# Fitting a helical minibinder to a host attachment protein

The surface that this binder covers on its target, a host attachment protein from Pseudomonadota, is made largely of loops. It brings together the target's N-terminus, a loop carrying a proline and an asparagine, and a mostly hydrophobic C-terminal tail. The binder is an 81-residue miniprotein that lays its first and third helices against this patch.

Target sequence: MVITWILVANASLAKLYANLGPNKGLTLVKELIHPESRRKNSELVTDRPGTMASVGNGQGSAQPQTLPKTHEAKLFAQQIAQELYLGRAKNEFSRAIVFAPPAFMGMLNAVLDTPTAQLITDRFEKDYTKESEPVLRERLGACLFL

Starting binder sequence: QEEREREEYKQLMREFSEFRQRQIKRYQKASPAQRRQIARETVKEIRSFMKRYEALKSKSSDAEQLRNRLEGSEEEFLEVQ

The predicted pose of the binder on its target:
Amino acid sequence: MVITWILVANASLAKLYANLGPNKGLTLVKELIHPESRRKNSELVTDRPGTMASVGNGQGSAQPQTLPKTHEAKLFAQQIAQELYLGRAKNEFSRAIVFAPPAFMGMLNAVLDTPTAQLITDRFEKDYTKESEPVLRERLGACLFL
Amino acid sequence: QEEREREEYKQLMREFSEFRQRQIKRYQKASPAQRRQIARETVKEIRSFMKRYEALKSKSSDAEQLRNRLEGSEEEFLEVQ
């Protein structure tokens, strides 16, 4: 029996599902939330006088150095990597599938230990955290017998 | 030569992916009695794909990925057989 973990994540939210074997569907195992990835850049942009003229249109077009937002995303990636490491170390899964947008996928790959990363058989560089479970199941049908 | 190996792997992977998806849908739409037969037939076909894989002389990383998918799918259909 192959137990597969399915991670669906972005920089602020991660959902971890398990498939316990063929035709067994998905079970949500854990949900991780890191709202700090969203607030810190908004706070910085609000405090800068030069970006105030852009608030109506261009708060997003005011492109400050976002090291604090990137730092929070890396912290969240490390938290997720720890969960995957612990699950592997406890033999809770033998295969993983990961969905994450490209930048966050890169952060995850940079912090995963090699044995854990080797269990990831499929990587999809898209944010599925807002999709319903049926939509996720349809996408997973390419690589899982759900 | 490496490009040829890559193309042989890609074609076999595409054929297997399409076959696998068809078989999963057949299985899930079938009655319980028919499911066992579909699973047995599917295992036999996966093993035929494995022989085609073994006949390829490719040792690329793409070929290793195909081997893993073939072995994983065989295990899945054996489990539901």
């Amino acid at each position: 029996m192959v137990i597969t973990w399915i991670l669906v994540a972005n920089a602020s939210l991660a959902k971890l599902y398990a498939n316990l074997g063929p035709n067994k569907g998905l079970t949500l195992v854990k949900e991780l939330i890191h709202p700090e990835s969203r607030r810190k850049n908004s706070e910085l942009v609000t405090d800068r006088p030069g970006t105030m003229a852009s608030v109506g249109n261009g708060q997003g077009s005011a492109q400050p150095q976002t090291l604090p937002k990137t730092h929070e995303a890396k912290l969240f990636a490390q938290q997720i990597a720890q969960e995957l490491y612990l699950g592997r170390a406890k033999n809770e899964f033998s295969r993983a599938i990961v969905f994450a947008p490209p930048a966050f996928m890169g952060m995850l790959n940079a912090v995963l230990d090699t044995p854990t990363a080797q269990l990831i058989t499929d990587r999809f560089e898209k944010d599925y955290t807002k999709e319903s479970e049926p939509v996720l199941r349809e996408r997973l049908g390419a690589c899982l017998f759900l | 030569q490496e490009e040829r190996e890559r193309e042989e792997y890609k074609q076999l992977m595409r054929e297997f992916s399409e076959f696998r998806q068809r078989q999963i849908k057949r299985y899930q739409k079938a009655s319980p009695a028919q499911r066992r037969q579909i699973a047995r037939e599917t295992v036999k076909e996966i093993r035929s794909f494995m022989k085609r894989y073994e006949a390829l002389k490719s040792k690329s990383s793409d070929a290793e990925q195909l081997r893993n998918r073939l072995e994983g799918s065989e295990e899945e259909f054996l489990e539901v057989q």

All structures and binding effects described here are computed, and none has been measured. Each mutant is made from, and compared with, the parent sequence, meaning the best design so far. Residues belong to the binder unless they are identified as the target's.

At the start, I24, Y27 and Q28 on helix 1, E76 and F77 on helix 3, and V80 just beyond it gather around target F145. E76, E79 and V80 lie against target P22, while R69 forms a salt bridge with target D122.

## The margins of helices 1 and 3

The first mutant combines K25R with S73F, and its predicted affinity is much lower. Neither K25 on helix 1 nor S73 on helix 3 has a lasting contact with the target, and the mutant has no reliable bound structure, so the contacts do not explain the loss. The starting design remains the parent sequence.

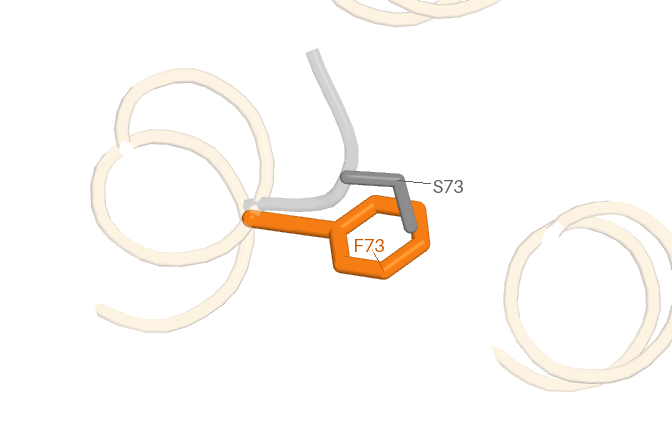
The S73F edit, with no target residue near enough to draw; close-ups show the old side chain in gray, the new one in orange and target residues in blue. The close-ups each come from a single predicted structure, whose polar contacts are dashed; the text goes by what most predictions agree on, which may be fewer bonds.

With Q21A and G72V, predicted affinity is higher. On helix 1, alanine gives up the glutamine's faint contact with target G141 and A142. On helix 3, valine grazes target R95, where glycine had no persistent partner. Alanine favors helices and replacing glycine restricts the backbone, so the gain may reflect a firmer scaffold, although neither edit is tested alone. Both enter the parent sequence.

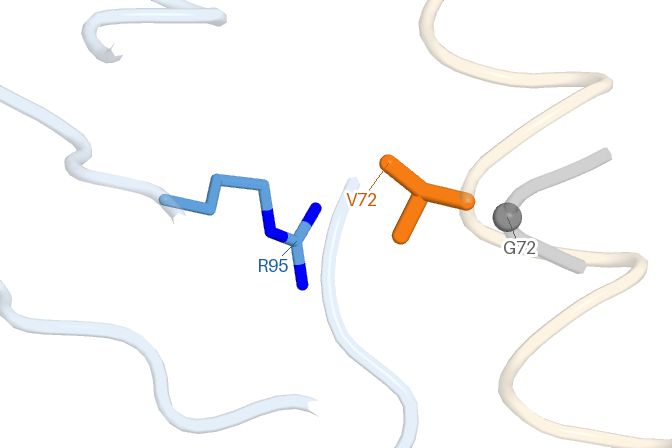
The G72V edit beside target R95.

## The end of helix 3 and the target's N-terminus

Together, E79D and V80R are predicted to destabilize the complex severely. In the parent sequence, E79 rests against target M1 and P22 and hydrogen-bonds to the backbone of target V2, while V80 also touches that proline. The mutant cannot be placed with confidence. A shorter acid may miss the backbone, and a long, charged arginine may be a poor substitute for valine against the proline ring.

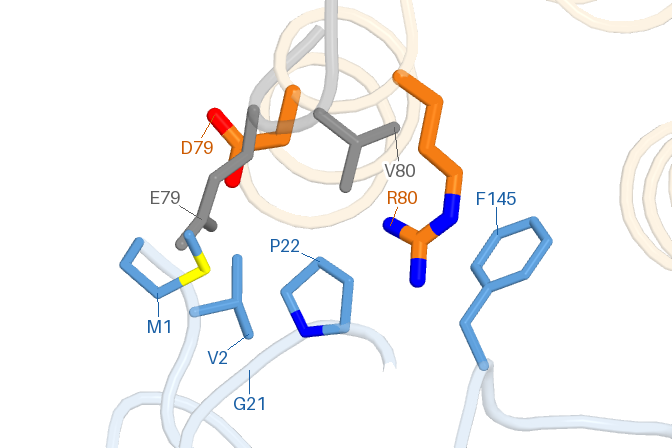
E79D and V80R with target M1, V2, P22 and F145.

The single edit E76K lowers predicted affinity sharply. E76 sits against target P22 and F145, forms a salt bridge with target R95 and accepts a hydrogen bond from the backbone of target F145. No dependable arrangement emerges for the lysine mutant. Charge reversal is a likely cause, since lysine would face a positive arginine and cannot accept that hydrogen bond.

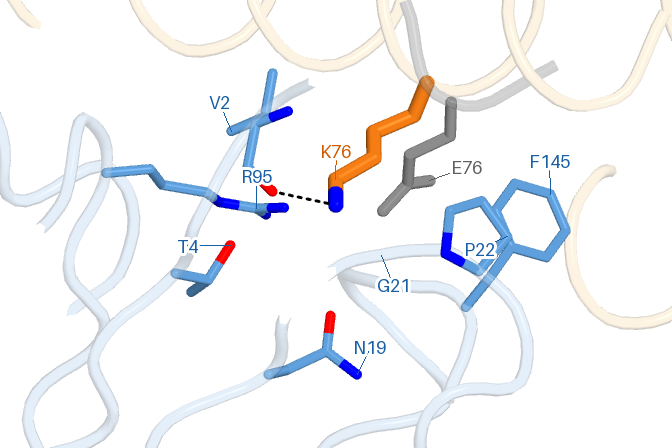
E76K among target V2, P22, R95 and F145.

E76D, at the same position, also gives much lower predicted affinity. Aspartate keeps the negative charge but is shorter by one methylene group, and the mutant's binding mode is uncertain. Charge alone therefore seems insufficient. Glutamate's length probably helps it combine the salt bridge with packing and backbone hydrogen bonding.

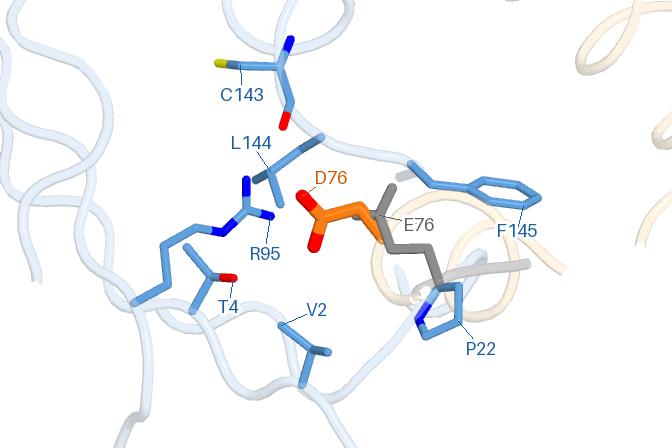
E76D laid onto the parent's pose, near target P22, R95 and F145.

When E76D is paired with E79R, predicted affinity is lower than that of the parent sequence. D76 keeps the salt bridge to target R95 and still touches target F145, but loses the backbone hydrogen bond and the contact with target P22. R79 lies against that proline without holding target M1 or V2, and R69 gains a hydrogen bond to the backbone of target T121. The loss is milder than with E76D alone, so E79R appears to compensate partly in this setting. Neither edit is kept.

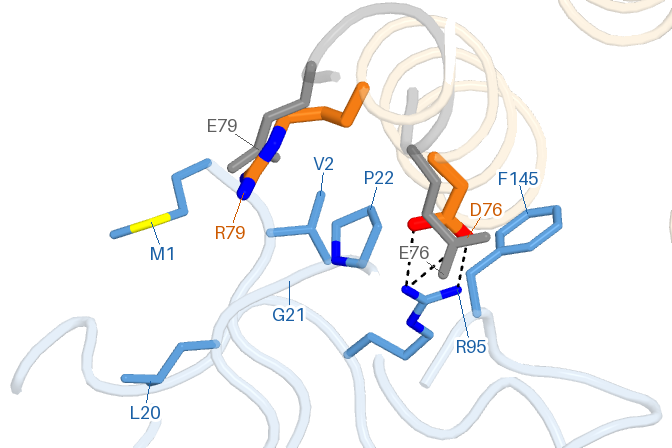
E76D and E79R with target M1, V2, P22, R95 and F145.

## Around the target's asparagine loop and tail

A mutant carrying F16Y and R35K is predicted to form a far less stable complex. F16 on helix 1 has no regular contact with the target, and R35 on helix 2 only brushes target N23. With so little contact to lose and no trustworthy model of the mutant complex, the cause remains unclear.

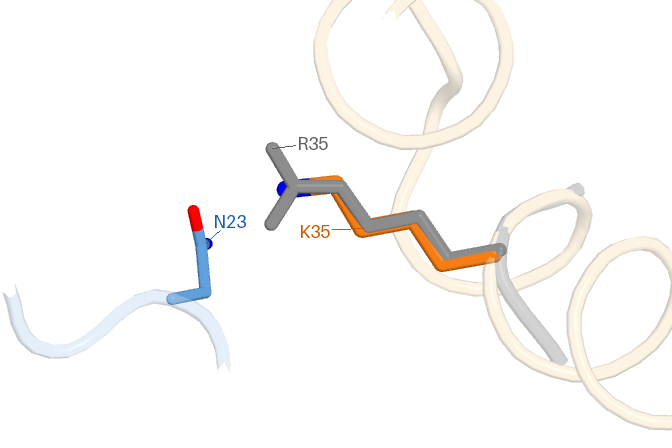
R35K laid onto the parent's pose, next to target N23.

Y27E with E76N brings a steep fall in predicted affinity. The ring of Y27, on helix 1, lies against target N23 and F145, and glutamate would put a charge in place of that broad aromatic surface. Asparagine at position 76 shortens the side chain and removes the charge that pairs with target R95. Either change could account for the mutant's lack of a well-defined bound position.

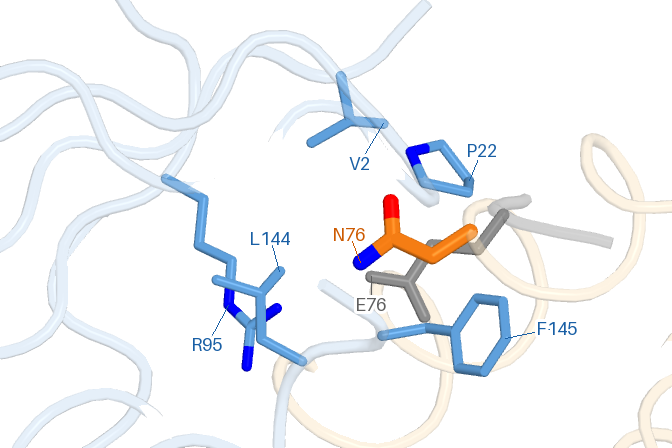
E76N with target V2, P22, R95 and F145.

For R20M combined with E79Y, predicted affinity is again much lower. Both original side chains hydrogen-bond to the target's backbone, R20 at target G141 and E79 at target V2. Methionine cannot donate such a bond, and tyrosine replaces a carboxylate with a bulky neutral ring. Losing these polar anchors is a plausible cause, though the mutant's placement is too uncertain to confirm it.

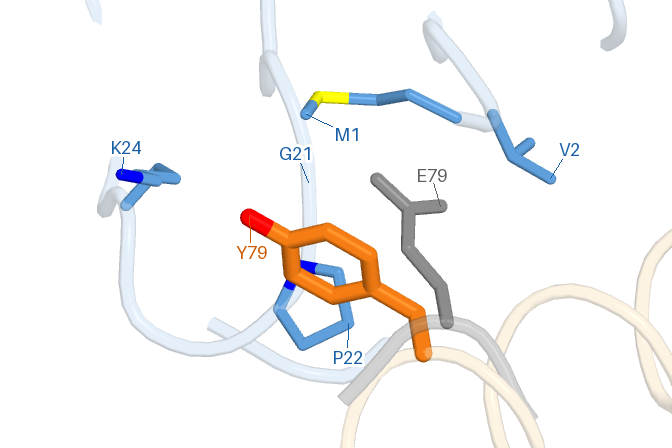
E79Y near target M1, V2, P22 and K24.

The edits R20G and F77R are together predicted to destabilize the complex greatly. Glycine removes the side chain that reaches the backbone of target G141 and may loosen helix 1. Arginine brings a charge to the spot where F77 meets the nonpolar target F145. No convincing complex is modelled, and the two effects cannot be separated.

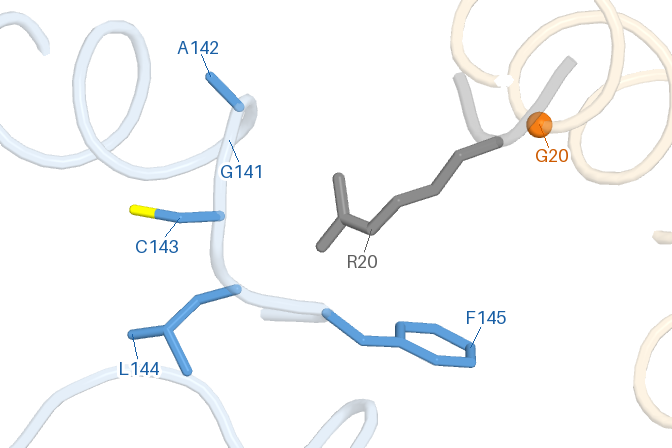
R20G laid onto the parent's pose, alongside target G141 through F145.

F77M on its own makes predicted affinity much higher. Methionine contacts target F145 as phenylalanine did, and the differences appear elsewhere. R20 and Q23 now also reach target F145, and I24 gains target L144, while E79 loses its contact with target P22.

A reasonable inference is that the slimmer, flexible methionine keeps this site hydrophobic while letting the target's tail settle closer to helix 1. An edit can thus matter through its neighbors even when its own partner stays the same. F77M joins Q21A and G72V in the parent sequence.

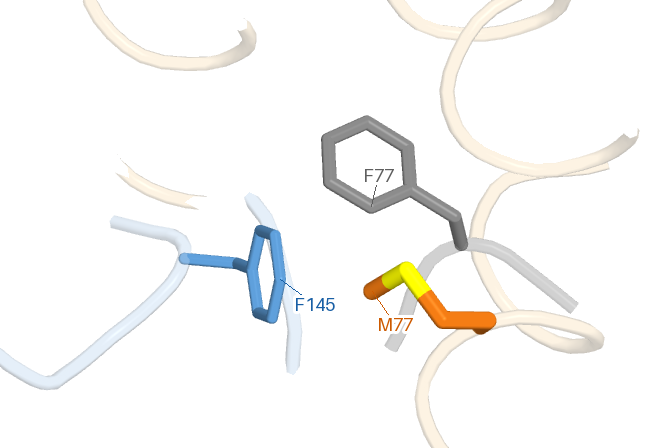
The F77M edit beside target F145.

Combining Y27E with Q65W gives far lower predicted affinity than the new parent sequence. Y27 now hydrogen-bonds to target N23 and leans on target F145. Q65, on helix 3, lies against target Q118 and hydrogen-bonds to its backbone, an arrangement that a large tryptophan may not fit. Like the earlier Y27E mutant, this one has no reliable bound structure. That points to a role for the tyrosine, although each mutant carries a second edit.

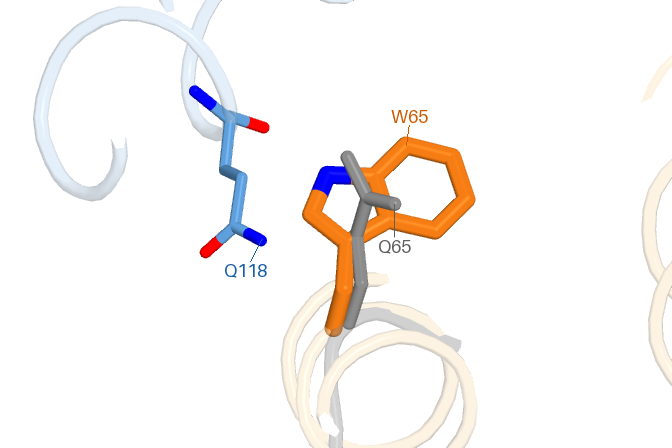
Q65W laid onto the parent's pose, beside target Q118.

Q28N and E75L together are predicted to stabilize the complex. Q28 on helix 1 only skims target G141, whereas N28 hydrogen-bonds to the backbone of target G141, L144 and L146. On helix 3, E75 had a hydrogen bond to the backbone of target M1 and rested against target V2, and leucine retains just a light touch on that valine. Elsewhere, Y27 gains contact with target P22, and S61 loses a hydrogen bond to target Q118.

Backbone groups at a helix end and in a tail often lack partners, and the shorter amide appears well placed to meet them. This makes Q28N a plausible source of the gain, but no mutant isolates it. Both edits are carried forward.

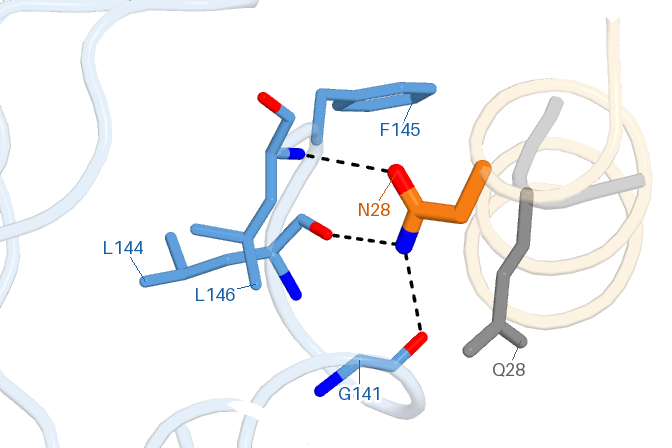
Q28N with target G141, L144, F145 and L146.

## The helix faces around target R95 and F145

Predicted affinity drops a long way with R35K and E76Q. K35 preserves the hydrogen bond that R35 now makes to target N23. Q76 still lies against target V2 and P22, but loses both the salt bridge to target R95 and the contact with target F145. R20 also parts from target F145 and V72 from target S94, although L75 sits more firmly on target V2. Glutamine is nearly the same size as glutamate, so the missing charge is the leading suspect.

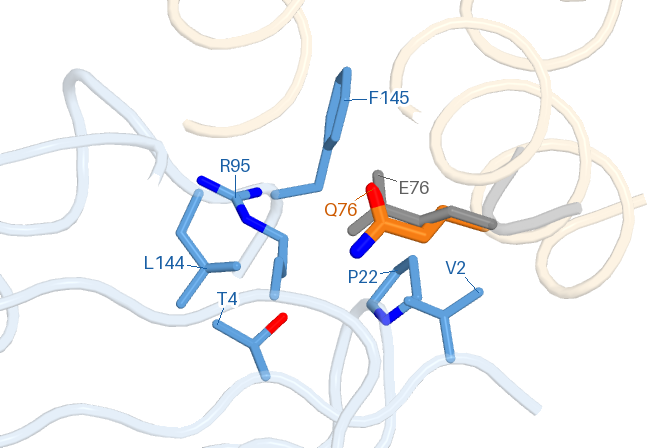
E76Q among target V2, P22, R95 and F145.

S58K paired with S73F is predicted to destabilize the complex strongly. S58 lies in a loop with no sustained target contact, and S73 only just reaches target R95. The mutant's bound position is unresolved. Both mutants containing S73F fare badly, which suggests that a large ring crowds this part of helix 3, though the edit is never made alone.

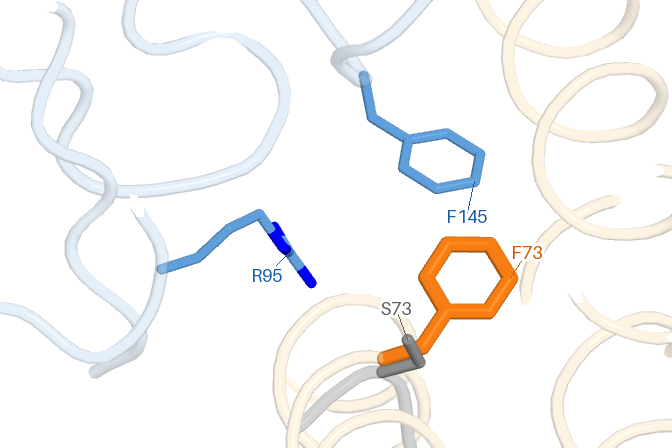
S73F laid onto the parent's pose, near target R95 and F145.

With E71I and E76Q, predicted affinity is much lower. Position 71 on helix 3 makes no consistent target contact as either glutamate or isoleucine. Q76 again keeps target V2 and P22 while losing target R95 and F145. K25 picks up target A142, but R20, R69 and V72 lose their packing against target F145, T121 and S94, respectively. The recurring pattern suggests that the salt bridge helps align the wider interface.

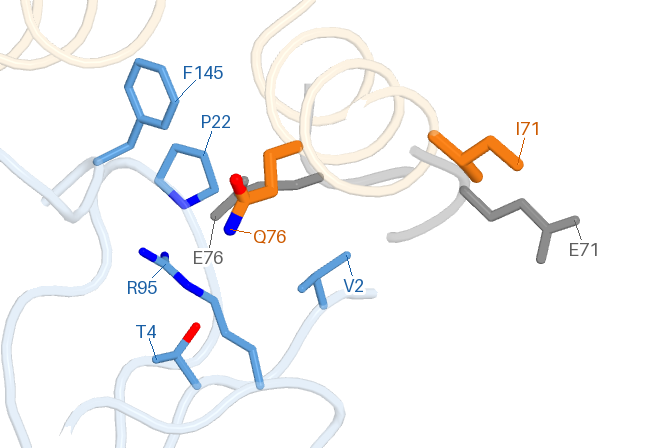
E76Q and E71I with target V2, P22, R95 and F145.

The neighboring helix 1 edits Q23I and I24Y cause a large drop in predicted affinity. Their own partners are unchanged: I23 touches target F145, and Y24 spans target A142 through F145. However, R20 loses its hydrogen bond to the backbone of target C143 and its contact with target F145, and Y27 leaves target P22. The larger tyrosine may wedge helix 1 away from the surface, although the branched isoleucine at position 23 could also contribute.

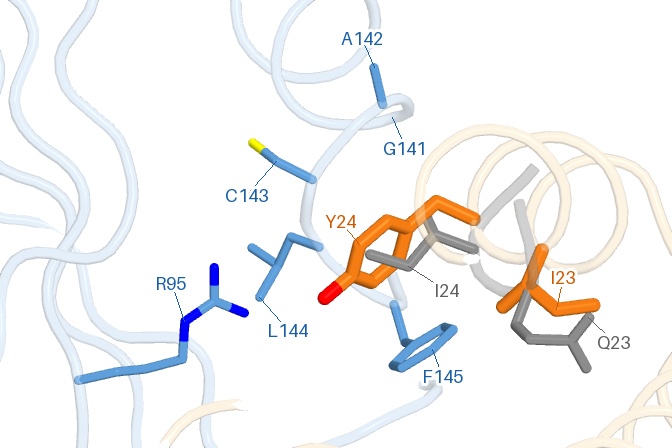
I24Y and Q23I with target R95 and G141 through F145.

E64L together with E76Q leaves predicted affinity far below that of the parent sequence. Position 64 on helix 3 has no stable target partner before or after. Q76 holds target V2 and P22 but lets go of target R95 and F145, and once more R20 loses target F145 and V72 loses target S94. Added packing of K25 on target A142 and L75 on target V2 does not compensate. E76Q gives similar losses with three different companion edits, which makes it the probable cause.

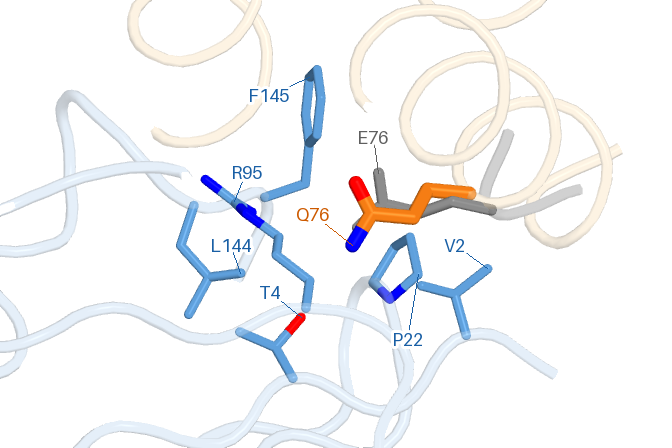
E76Q with target V2, T4, P22, R95 and F145.

## What the target asks of a binder

The best design carries Q21A, Q28N, G72V, E75L and F77M. Its predicted affinity is much higher than that of the starting design, and its interface is modelled with confidence.

Final binder sequence: QEEREREEYKQLMREFSEFRARQIKRYNKASPAQRRQIARETVKEIRSFMKRYEALKSKSSDAEQLRNRLEVSELEMLEVQ

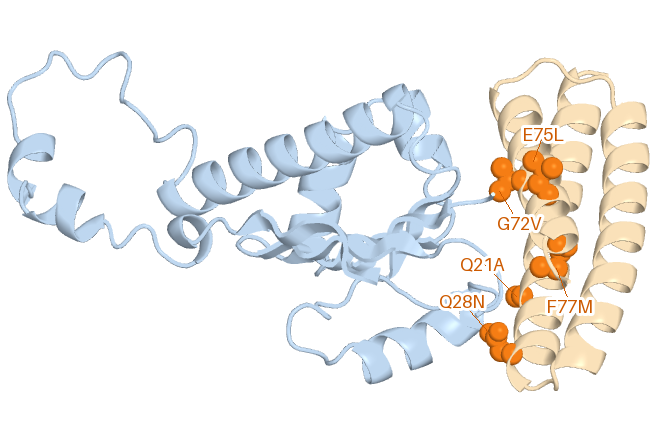
The whole final complex, with the target in pale blue, the binder in pale orange and the side chains that differ from the start as orange spheres.

The predictions favor a binder that encloses target F145 with R20, Q23, I24 and Y27 from helix 1, and E76 and M77 from helix 3. Single edits give the clearest preferences. At position 77, flexible, hydrophobic methionine is much preferred to phenylalanine. Position 76 favors glutamate, apparently for both its length and its charge opposite target R95, and every mutant with lysine, aspartate, asparagine or glutamine there has lower predicted affinity.

Around this center, the predictions favor polar side chains that meet the target's backbone: R20 and N28 near its C-terminus, E79 at its N-terminus, and Q65 and R69 at target Q118 and I120. Y27 and R35 hydrogen-bond to target N23, while compact valines supply packing, V72 against target V2 and S94 and V80 against target P22. R20 keeps its contacts despite lying near the like charge of target R95.

The remaining cautions come from paired edits and are less certain. The predictions disfavor bulky rings at positions 24, 65, 73 and 79, charged replacements at positions 27, 77 and 80, and removal of the arginine at position 20.